# Mutational analysis of a nanobody designed against arsenate reductase

The nanobody (VHH) covers a mostly helical surface of arsenate reductase from Pseudomonadota, where alanines, glycines and aliphatic residues lie beside charged side chains and neighbouring loops. All structures are computed, and each mutation's effect on binding is likewise predicted rather than measured.

Target sequence: MNTVIYGIPNCDSVKKARSWFESQDLSYTFIDFRKTAPSPLQVGNWIAAVGEKVLLNKRSTTWKNLSDDDRLKAEKGNALALLVAHPTLIKRPVLEHEGATTVGFNATDYATKFGR

Starting nanobody: EVQLVESGGGLVQPGGSLRLSCAASGFRFRFAAMSWVRQAPGKGLEWIGRIYAAGSTYYNPSLESLVTISRDNSKNTLYLQMNSLRAEDTATYYCARINYVLLGLDDDGLDYWGQGTTVTVSS

The two are predicted to dock like this:
């Protein structure tokens, strides 16, 4: 029933994901996490689903500007506080569908997930 | 209520292999991250690794070549495969559930533990 895409609207992978849904005539809710920051519970659920390594956007300027201590904490599996404080560190889009979470856009994976 | 029950322990020869199981109930196992921990006699707890709901894993680097964590969500069961066992792998092995909301900056985040299953590696 509920499909939610989280991300930043100007991000290329988010645009691709939204265009894919629209091309398939599939409903979804979009949440801009710069406007509505994800809660600790949401981020915790995303970490439990895919892991910190998959969820962390290490290519971002935010990651590159972190202290060595903060990077070490995130890499040792304690990324929750960091990702809540800095949503730009979250790889996008985050897709929630029927309790399951995926990160990033892959058209083949999406097609399989939605029976297309 | 949350329950975790380990099984599969026993006596095994050096160089042998063993698969431990952890039966989970009382929570939505398929959405939970899970961990294995062991304690050798007279020693402290040693973290083995974790597995995320999607199946990716992260291991203690010192054990990574010896162990494989897997899960079967249809059976609500977590597994630990151990190979090339040595006497130093003699320990009680525990499964535990990770709660990332409780995982603070200085906490392991393991909110429920099983009772443990004992593995003895001896000729």
């Amino acid at each position: 029933m509920n499909t939610v895409i989280y991300g930043i609207p100007n991000c290329d992978s988010v645009k691709k994901a939204r265009s894919w849904f629209e091309s398939q005539d599939l409903s979804y809710t979009f949440i801009d996490f710069r406007k509505t920051a994800p809660s600790p519970l949401q981020v915790g659920n995303w970490i439990a689903a895919v892991g910190e390594k998959v969820l962390l956007n290490k290519r971002s300027t935010t990651w590159k500007n972190l202290s060595d201590d903060d990077r070490l904490k995130a890499e040792k599996g304690n990324a929750l506080a960091l990702l809540v404080a800095h949503p730009t560190l979250i790889k996008r889009p985050v897709l929630e569908h029927e309790g399951a979470t995926t990160v990033g856009f892959n058209a083949t994976d999406y097609a399989t997930k939605f029976g297309r | 209520e949350v329950q975790l029950v380990e099984s599969g322990g026993g006596l095994v020869q050096p160089g042998g292999s063993l698969r431990l199981s952890c039966a989970a109930s009382g929570f939505r196992f398929r959405f939970a991250a899970m961990s294995w921990v062991r304690q050798a006699p007279g020693k402290g707890l040693e973290w083995i690794g974790r597995i995320y709901a999607a199946g990716s894993t992260y291991y203690n680097p010192s054990l990574e070549s010896l162990v494989t964590i897997s899960r079967d969500n249809s059976k609500n069961t977590l597994y630990l495969q151990m190979n090339s066992l040595r006497a130093e792998d003699t320990a009680t092995y525990y499964c535990a559930r990770i709660n990332y909301v409780l995982l603070g900056l200085d906490d392991d985040g393991l909110d429920y533990w099983g009772q443990g299953t004992t593995v003895t590696v001896s000729s």

Numbering is sequential along each chain and follows no antibody scheme. Initially, the binder's Ala33 (CDR1), Tyr52, Ala53 and Ala54 (CDR2) and Tyr100 (CDR3) gather around the target segment from Gly44 to Glu52. Binder Phe31, Val101 and Leu105 reach target Gly99, Leu41 and Asn78, respectively. All mutations are in the binder, and each design is compared with its parent, the best design up to that point.

## 1. F31M/Y52F/A53I

In the parent, Phe31 rests on target Gly99, while Tyr52 lies across target Ile47, Ala48, Val50 and Gly51 and hydrogen-bonds to Glu52. Binder Ala53 touches target Ala49 and forms a backbone hydrogen bond with Ala48. The triple mutant ranks lower. It has no reliably modelled binding position, and the loss cannot be assigned to any one mutation.

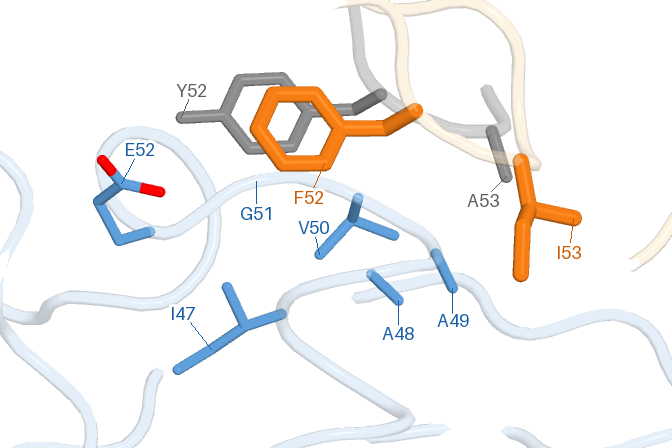
Y52F and A53I beside target Ile47 to Glu52, with old side chains in gray, new ones in orange and target residues in blue. Only one of the repeated predictions is pictured each time, with dashes for its possible hydrogen bonds; the text counts only contacts that most of the models share.

## 2. R50S/V101I/D106M

Binder Arg50 grazes target Glu52, Lys76 and Gly77. In CDR3, Val101 sits against target Leu41, and Asp106 has no lasting partner. This design underperforms in silico. Its placement on the target is uncertain, so contacts offer no explanation.

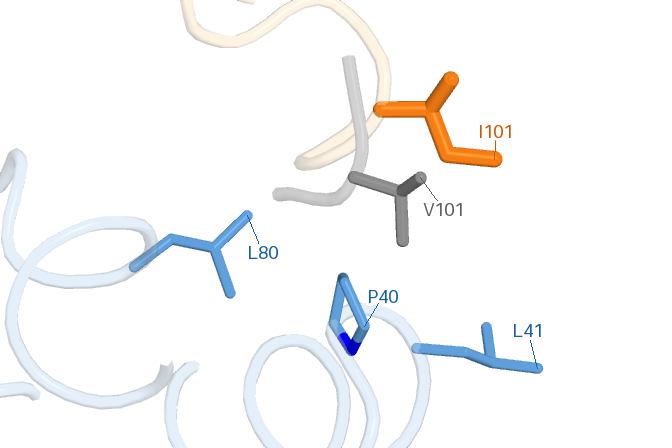
V101I, overlaid on the earlier pose, near target Pro40, Leu41 and Leu80.

## 3. A53L/Y100W/V101I

These mutations enlarge three binder residues: Ala53 at target Ala48 and Ala49, Tyr100 on target Gly44, Ile47 and Ala48, and Val101 on target Leu41. The result is a poorer predicted binder. No dependable complex emerges; the added bulk may crowd the helix, although no single mutation is isolated.

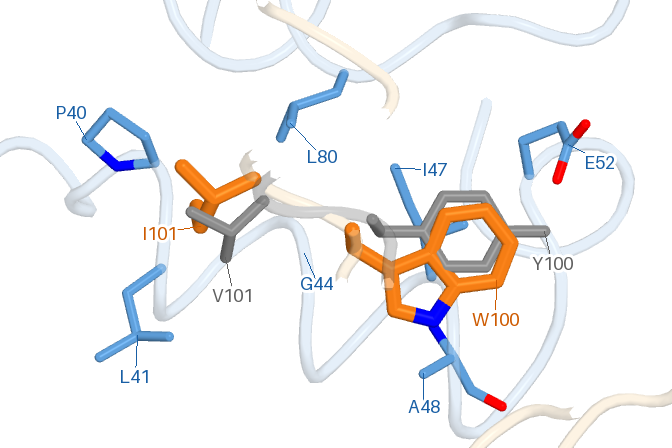
Y100W and V101I with target residues including Leu41, Gly44, Ile47 and Ala48.

## 4. S56N

Ser56 in CDR2 makes only glancing contact with target Val50. Asparagine here is predicted to improve binding, and this design becomes the parent. Asn56 hydrogen-bonds to the backbone of Val50, probably because its longer amide side chain spans a gap that the serine hydroxyl cannot.

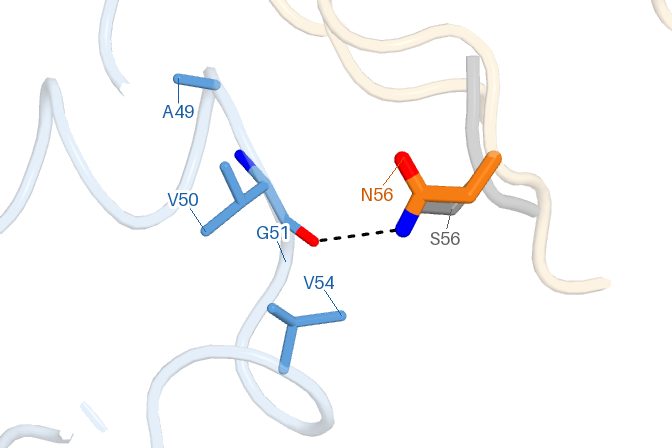
S56N beside target Ala49, Val50, Gly51 and Val54.

## 5. R28K/A33Y/R50G

Binder Ala33 lies against target Ala48, whereas Arg28 only brushes target Gly99, and Arg50 target Glu52 and Gly77. The combination ranks far worse. The model cannot place it with confidence. A tyrosine may not fit where a methyl group sat, and glycine may loosen CDR2, but these effects are not separated.

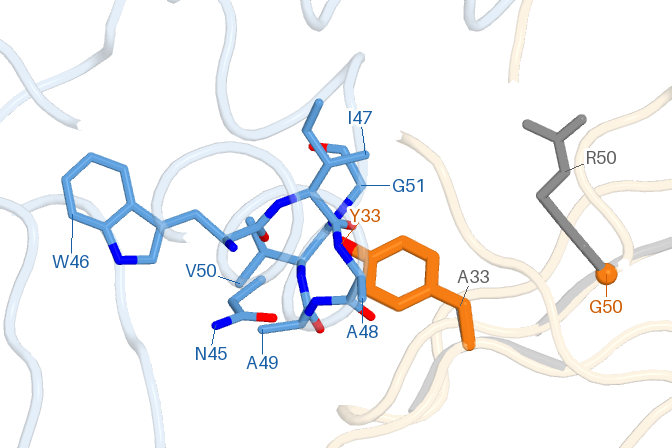
A33Y and R50G, superimposed on the earlier pose, beside target Asn45 to Gly51.

## 6. F31N

The ring of binder Phe31 covers target Gly99 and Ala100 in this parent. With asparagine in its place, the design ranks lower. Asn31 only skims target Ala48 and Gly99, suggesting that a small polar group cannot replace a broad ring lying over these small residues.

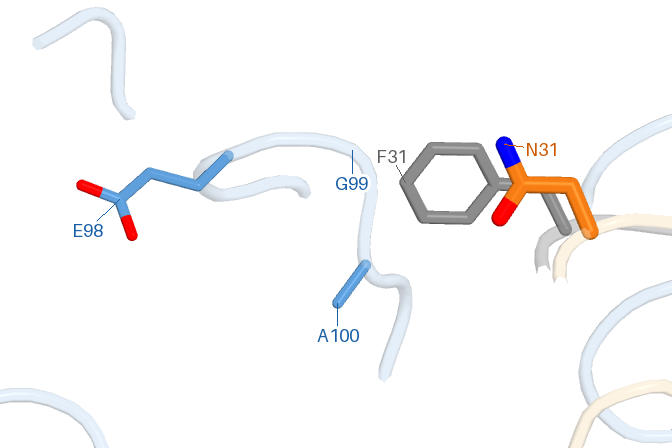
F31N next to target Glu98, Gly99 and Ala100.

## 7. A53F

Binder Ala53 nestles against target Ala49, and its backbone here hydrogen-bonds to those of both Ala48 and Ala49. Phenylalanine is predicted to impair binding severely. No well-defined complex is obtained. Backbone pairing requires a close approach, which probably leaves no room for a ring.

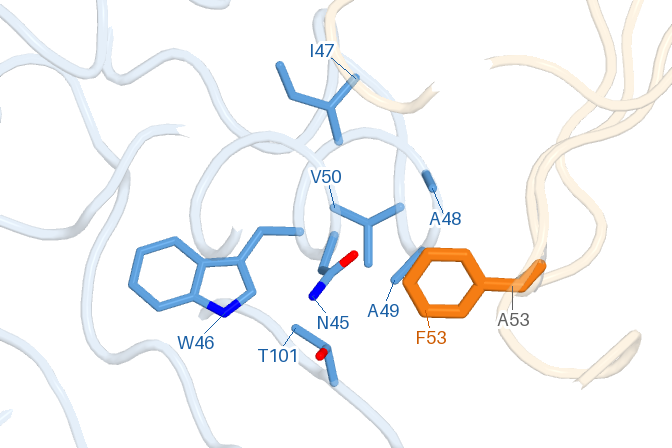
A53F, laid onto the earlier pose, with target Asn45 to Val50 and Thr101.

## 8. R30K/A33L/V101Y

Binder Arg30 lightly touches target Glu98, while Ala33 and Val101 rest on target Ala48 and Leu41, respectively. The mutant ranks far lower than the parent. Its binding mode is unresolved. As in design 5, a larger residue at position 33 could be responsible, but it again arrives with other mutations.

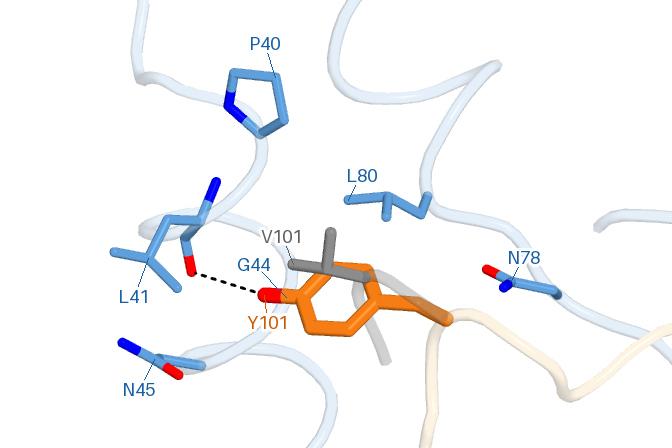
V101Y among target residues including Pro40, Leu41, Asn78 and Leu80.

## 9. N56P

Binder Asn56 supplies the hydrogen bond to the backbone of target Val50. Proline at this position gives a much poorer predicted binder. The nanobody no longer adopts a clear position on the target. Proline cannot donate that bond, and its ring may also distort CDR2.

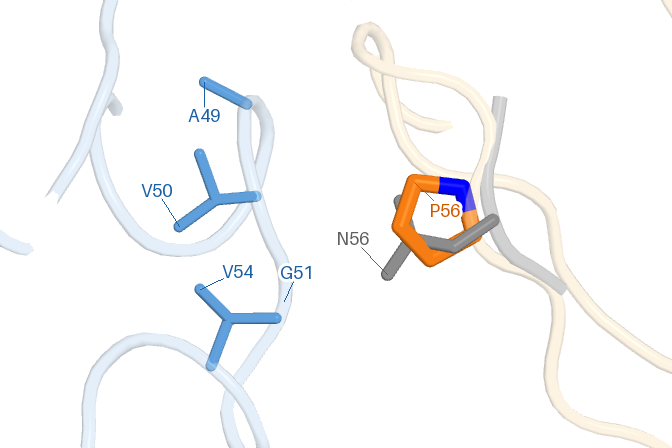
N56P near target Ala49, Val50, Gly51 and Val54.

## 10. L103A

Leu103 in CDR3 has only marginal contact with target Gly77. The alanine variant outperforms the parent in silico and is carried forward. Ala103 makes no persistent target contact, and binder Phe31 loses its packing against target Ala100, so the contacts do not explain the gain.

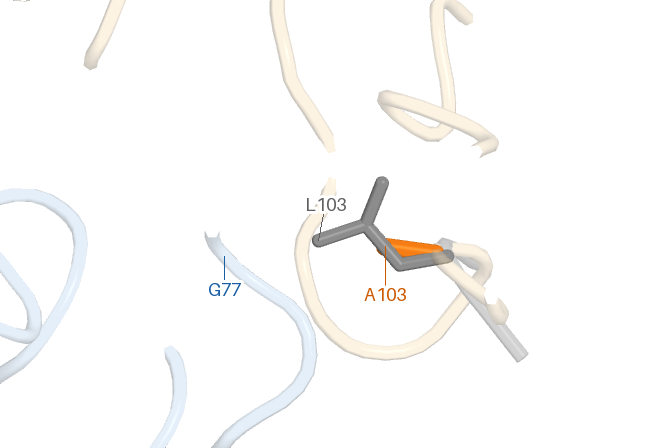
L103A shown with target Gly77.

## 11. R50L

In the current parent, binder Arg50 forms a salt bridge with target Glu52. Replacing it with leucine makes the design rank far worse. No trustworthy pose remains. The likely cause is the loss of a long, positively charged partner for the glutamate.

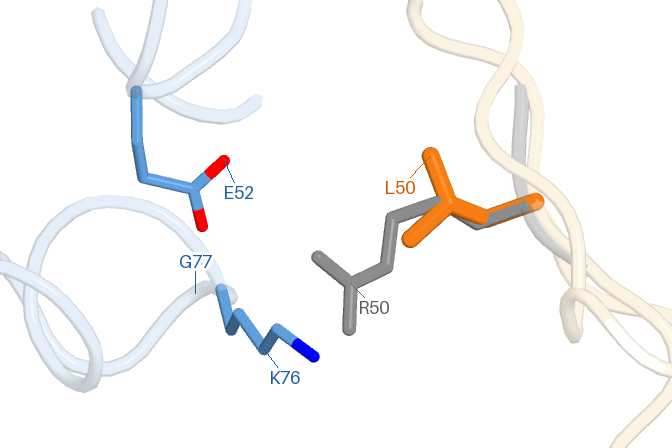
R50L, overlaid on the earlier pose, with target Glu52, Lys76 and Gly77.

## 12. Y52N

Binder Tyr52 spreads over target Ala48, Val50 and Gly51 and hydrogen-bonds to target Glu52. The asparagine mutant underperforms by a wide margin in silico. Its position on the target is indeterminate. Asparagine is probably too small to cover the shallow patch around Gly51.

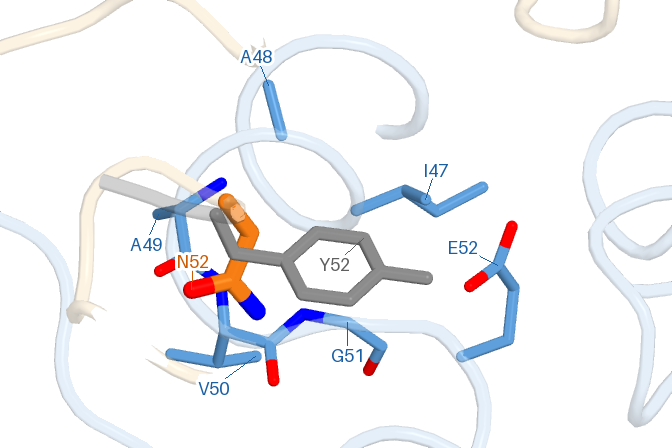
Y52N, placed on the earlier pose, beside target Ile47 to Glu52.

## 13. Y58D/D106L/D108L

Tyr58 in CDR2 just reaches target Lys76, and neither Asp106 nor Asp108 in CDR3 engages the target consistently. This design ranks higher, and all three mutations pass into the new parent. Asp58 forms a salt bridge with target Lys53, while the leucines find no steady partner. The new charge pair is a plausible reason, although its contribution is not separated from that of the CDR3 mutations.

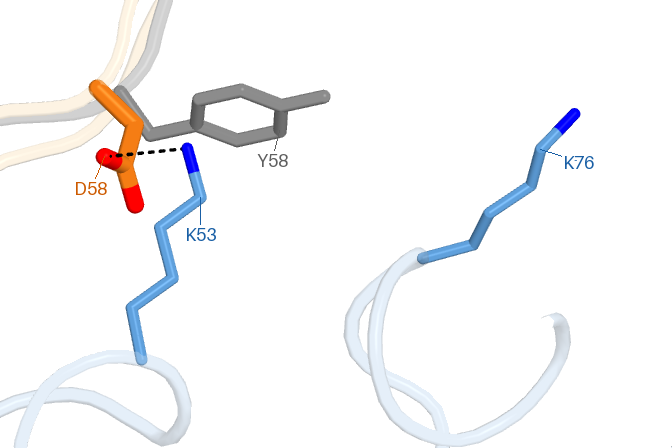
Y58D with target Lys53 and Lys76.

## 14. F31L/A53G/Y100W

In this parent, Phe31 again covers target Gly99 and Ala100. Binder Ala53 adjoins target Ala48 and Ala49, and Tyr100 lies on target Ile47 and Ala48. Together the mutations are predicted to impair binding greatly. Leu31 only grazes target Ala48 and Gly99, yet Gly53 bonds to the backbones of Ala48 and Ala49, and Trp100 contacts target Gly44, Ile47 and Ala48. Lost packing at position 31 would agree with design 6, but glycine's flexibility or tryptophan's bulk may also contribute.

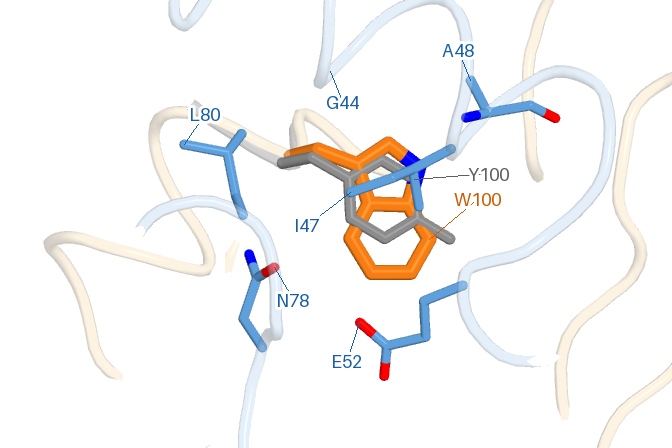
Y100W with target residues including Gly44, Ile47 and Ala48.

## 15. Y52G/N56S/Y100T

Between them, binder Tyr52 and Tyr100 cover target Ile47, Ala48, Val50 and Gly51, while Asn56 bonds to the Val50 backbone. Shrinking all three yields a design that ranks far lower. It cannot be placed reliably, which is consistent with removing two rings and a hydrogen-bonding amide at once.

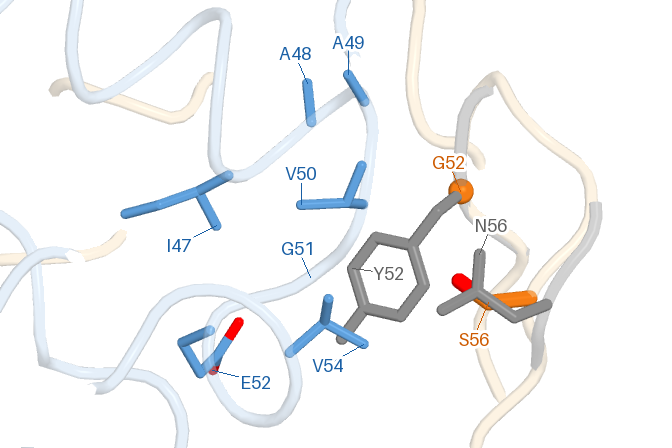
Y52G and N56S, superimposed on the earlier pose, near target Ile47 to Glu52 and Val54.

## 16. Y52S/A53F/Y100R

Binder Tyr52, Ala53 and Tyr100 all meet target Ala48, the tyrosines by packing and the alanine through its backbone. The variant is a far poorer predicted binder. No convincing complex is modelled. A53F was very damaging alone in design 7 and may suffice here, leaving the cost of the other two unknown.

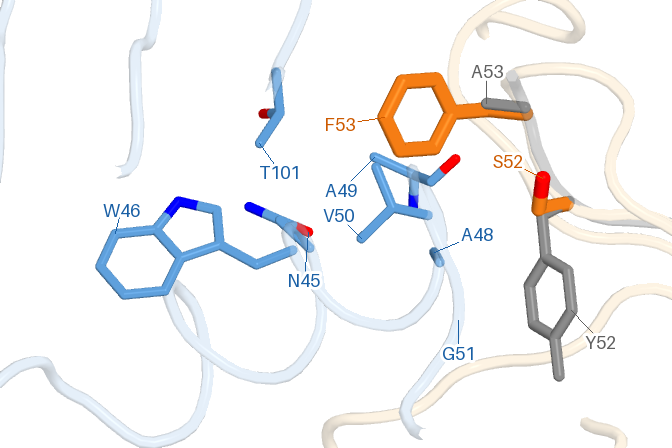
Y52S and A53F, laid onto the earlier pose, with target residues including Ala48 to Gly51.

## 17. Y52W

The ring of binder Tyr52 rests on target Ala48, Val50 and Gly51. The design with the larger indole ranks far worse. Trp52 keeps those contacts and adds target Ile47, so lost packing does not account for the result. The site may be sensitive to ring shape or to the missing hydroxyl.

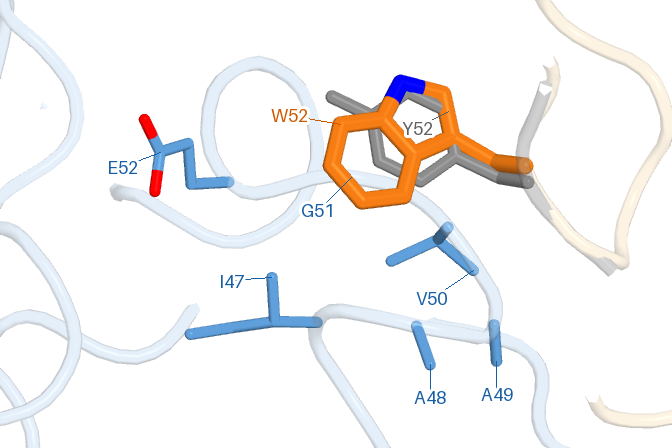
Y52W against target Ile47 to Glu52.

## 18. Y100F

This mutation removes the hydroxyl from binder Tyr100, which lies against target Ile47 and Ala48. The design ranks about level with the parent, and the parent is retained. Phe100 touches the same residues, implying that the ring does the work on this nonpolar patch.

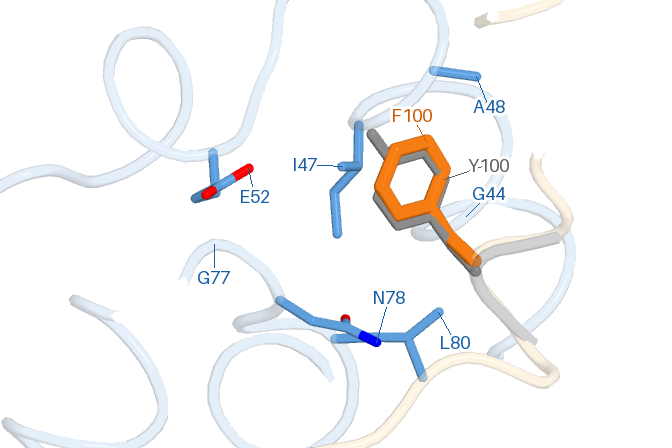
Y100F with target residues including Ile47, Ala48 and Leu80.

## 19. Y100I

Binder Tyr100, still on target Ile47 and Ala48, is exchanged for a branched aliphatic residue. A large impairment of binding is predicted. Ile100 nonetheless contacts target Gly44, Ile47 and Ala48, and binder Asp58 gains packing against target Lys53. The contacts alone do not explain the loss, but comparison with Y100F suggests that a flat ring suits this helix face better than a branched chain.

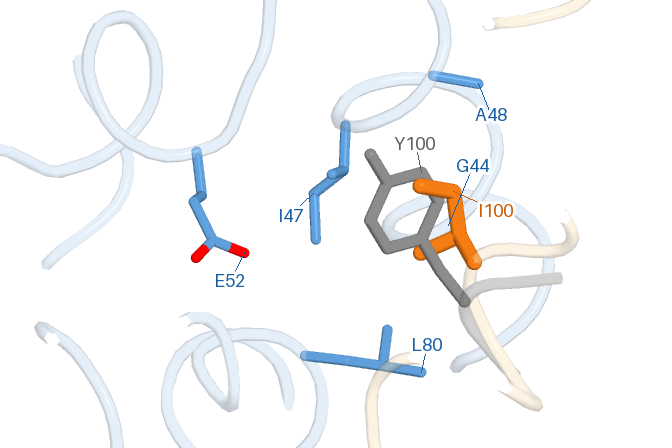
Y100I beside target Gly44, Ile47, Ala48, Glu52 and Leu80.

## The final design and the target's preferences

The best design overall is design 13, which carries S56N/Y58D/L103A/D106L/D108L. It ranks far higher than the starting nanobody, and its interface is predicted with confidence.

Final nanobody: EVQLVESGGGLVQPGGSLRLSCAASGFRFRFAAMSWVRQAPGKGLEWIGRIYAAGNTDYNPSLESLVTISRDNSKNTLYLQMNSLRAEDTATYYCARINYVLAGLLDLGLDYWGQGTTVTVSS

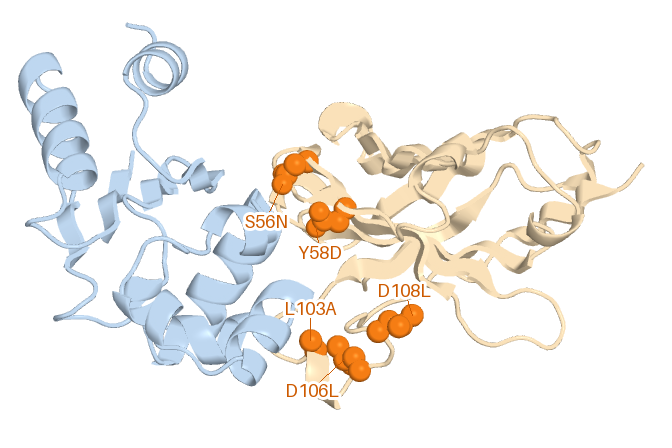
The final complex, with the target in pale blue, the binder in pale orange and side chains that differ from the start as orange spheres.

The predictions favor a binder whose CDR2 fits closely against target Ala48 to Lys53. Binder Ala53 and Ala54 pair with the backbones of target Ala48 and Ala49, and Asn56 adds a hydrogen bond to the backbone of target Val50. Complementary charges lie alongside: binder Arg50 pairs with target Glu52, and binder Asp58 with target Lys53, although only the arginine is tested alone.

Three aromatic residues of the binder complete the interface. Tyrosine is preferred at position 52, over target Gly51, where both asparagine and tryptophan fare much worse. Position 100 accepts tyrosine or phenylalanine against target Ile47 and Ala48, and position 31 does best with phenylalanine on target Gly99 and Ala100. At the margin, alanine is favored over leucine at binder position 103, for reasons that remain unclear.

The predictions argue against bulk at binder position 53 and, less certainly, at position 33, where alanine meets target Ala48. They also disfavor proline at 56, leucine at 50 and isoleucine at 100. On this surface, a side chain that touches more target residues does not necessarily make a better predicted binder.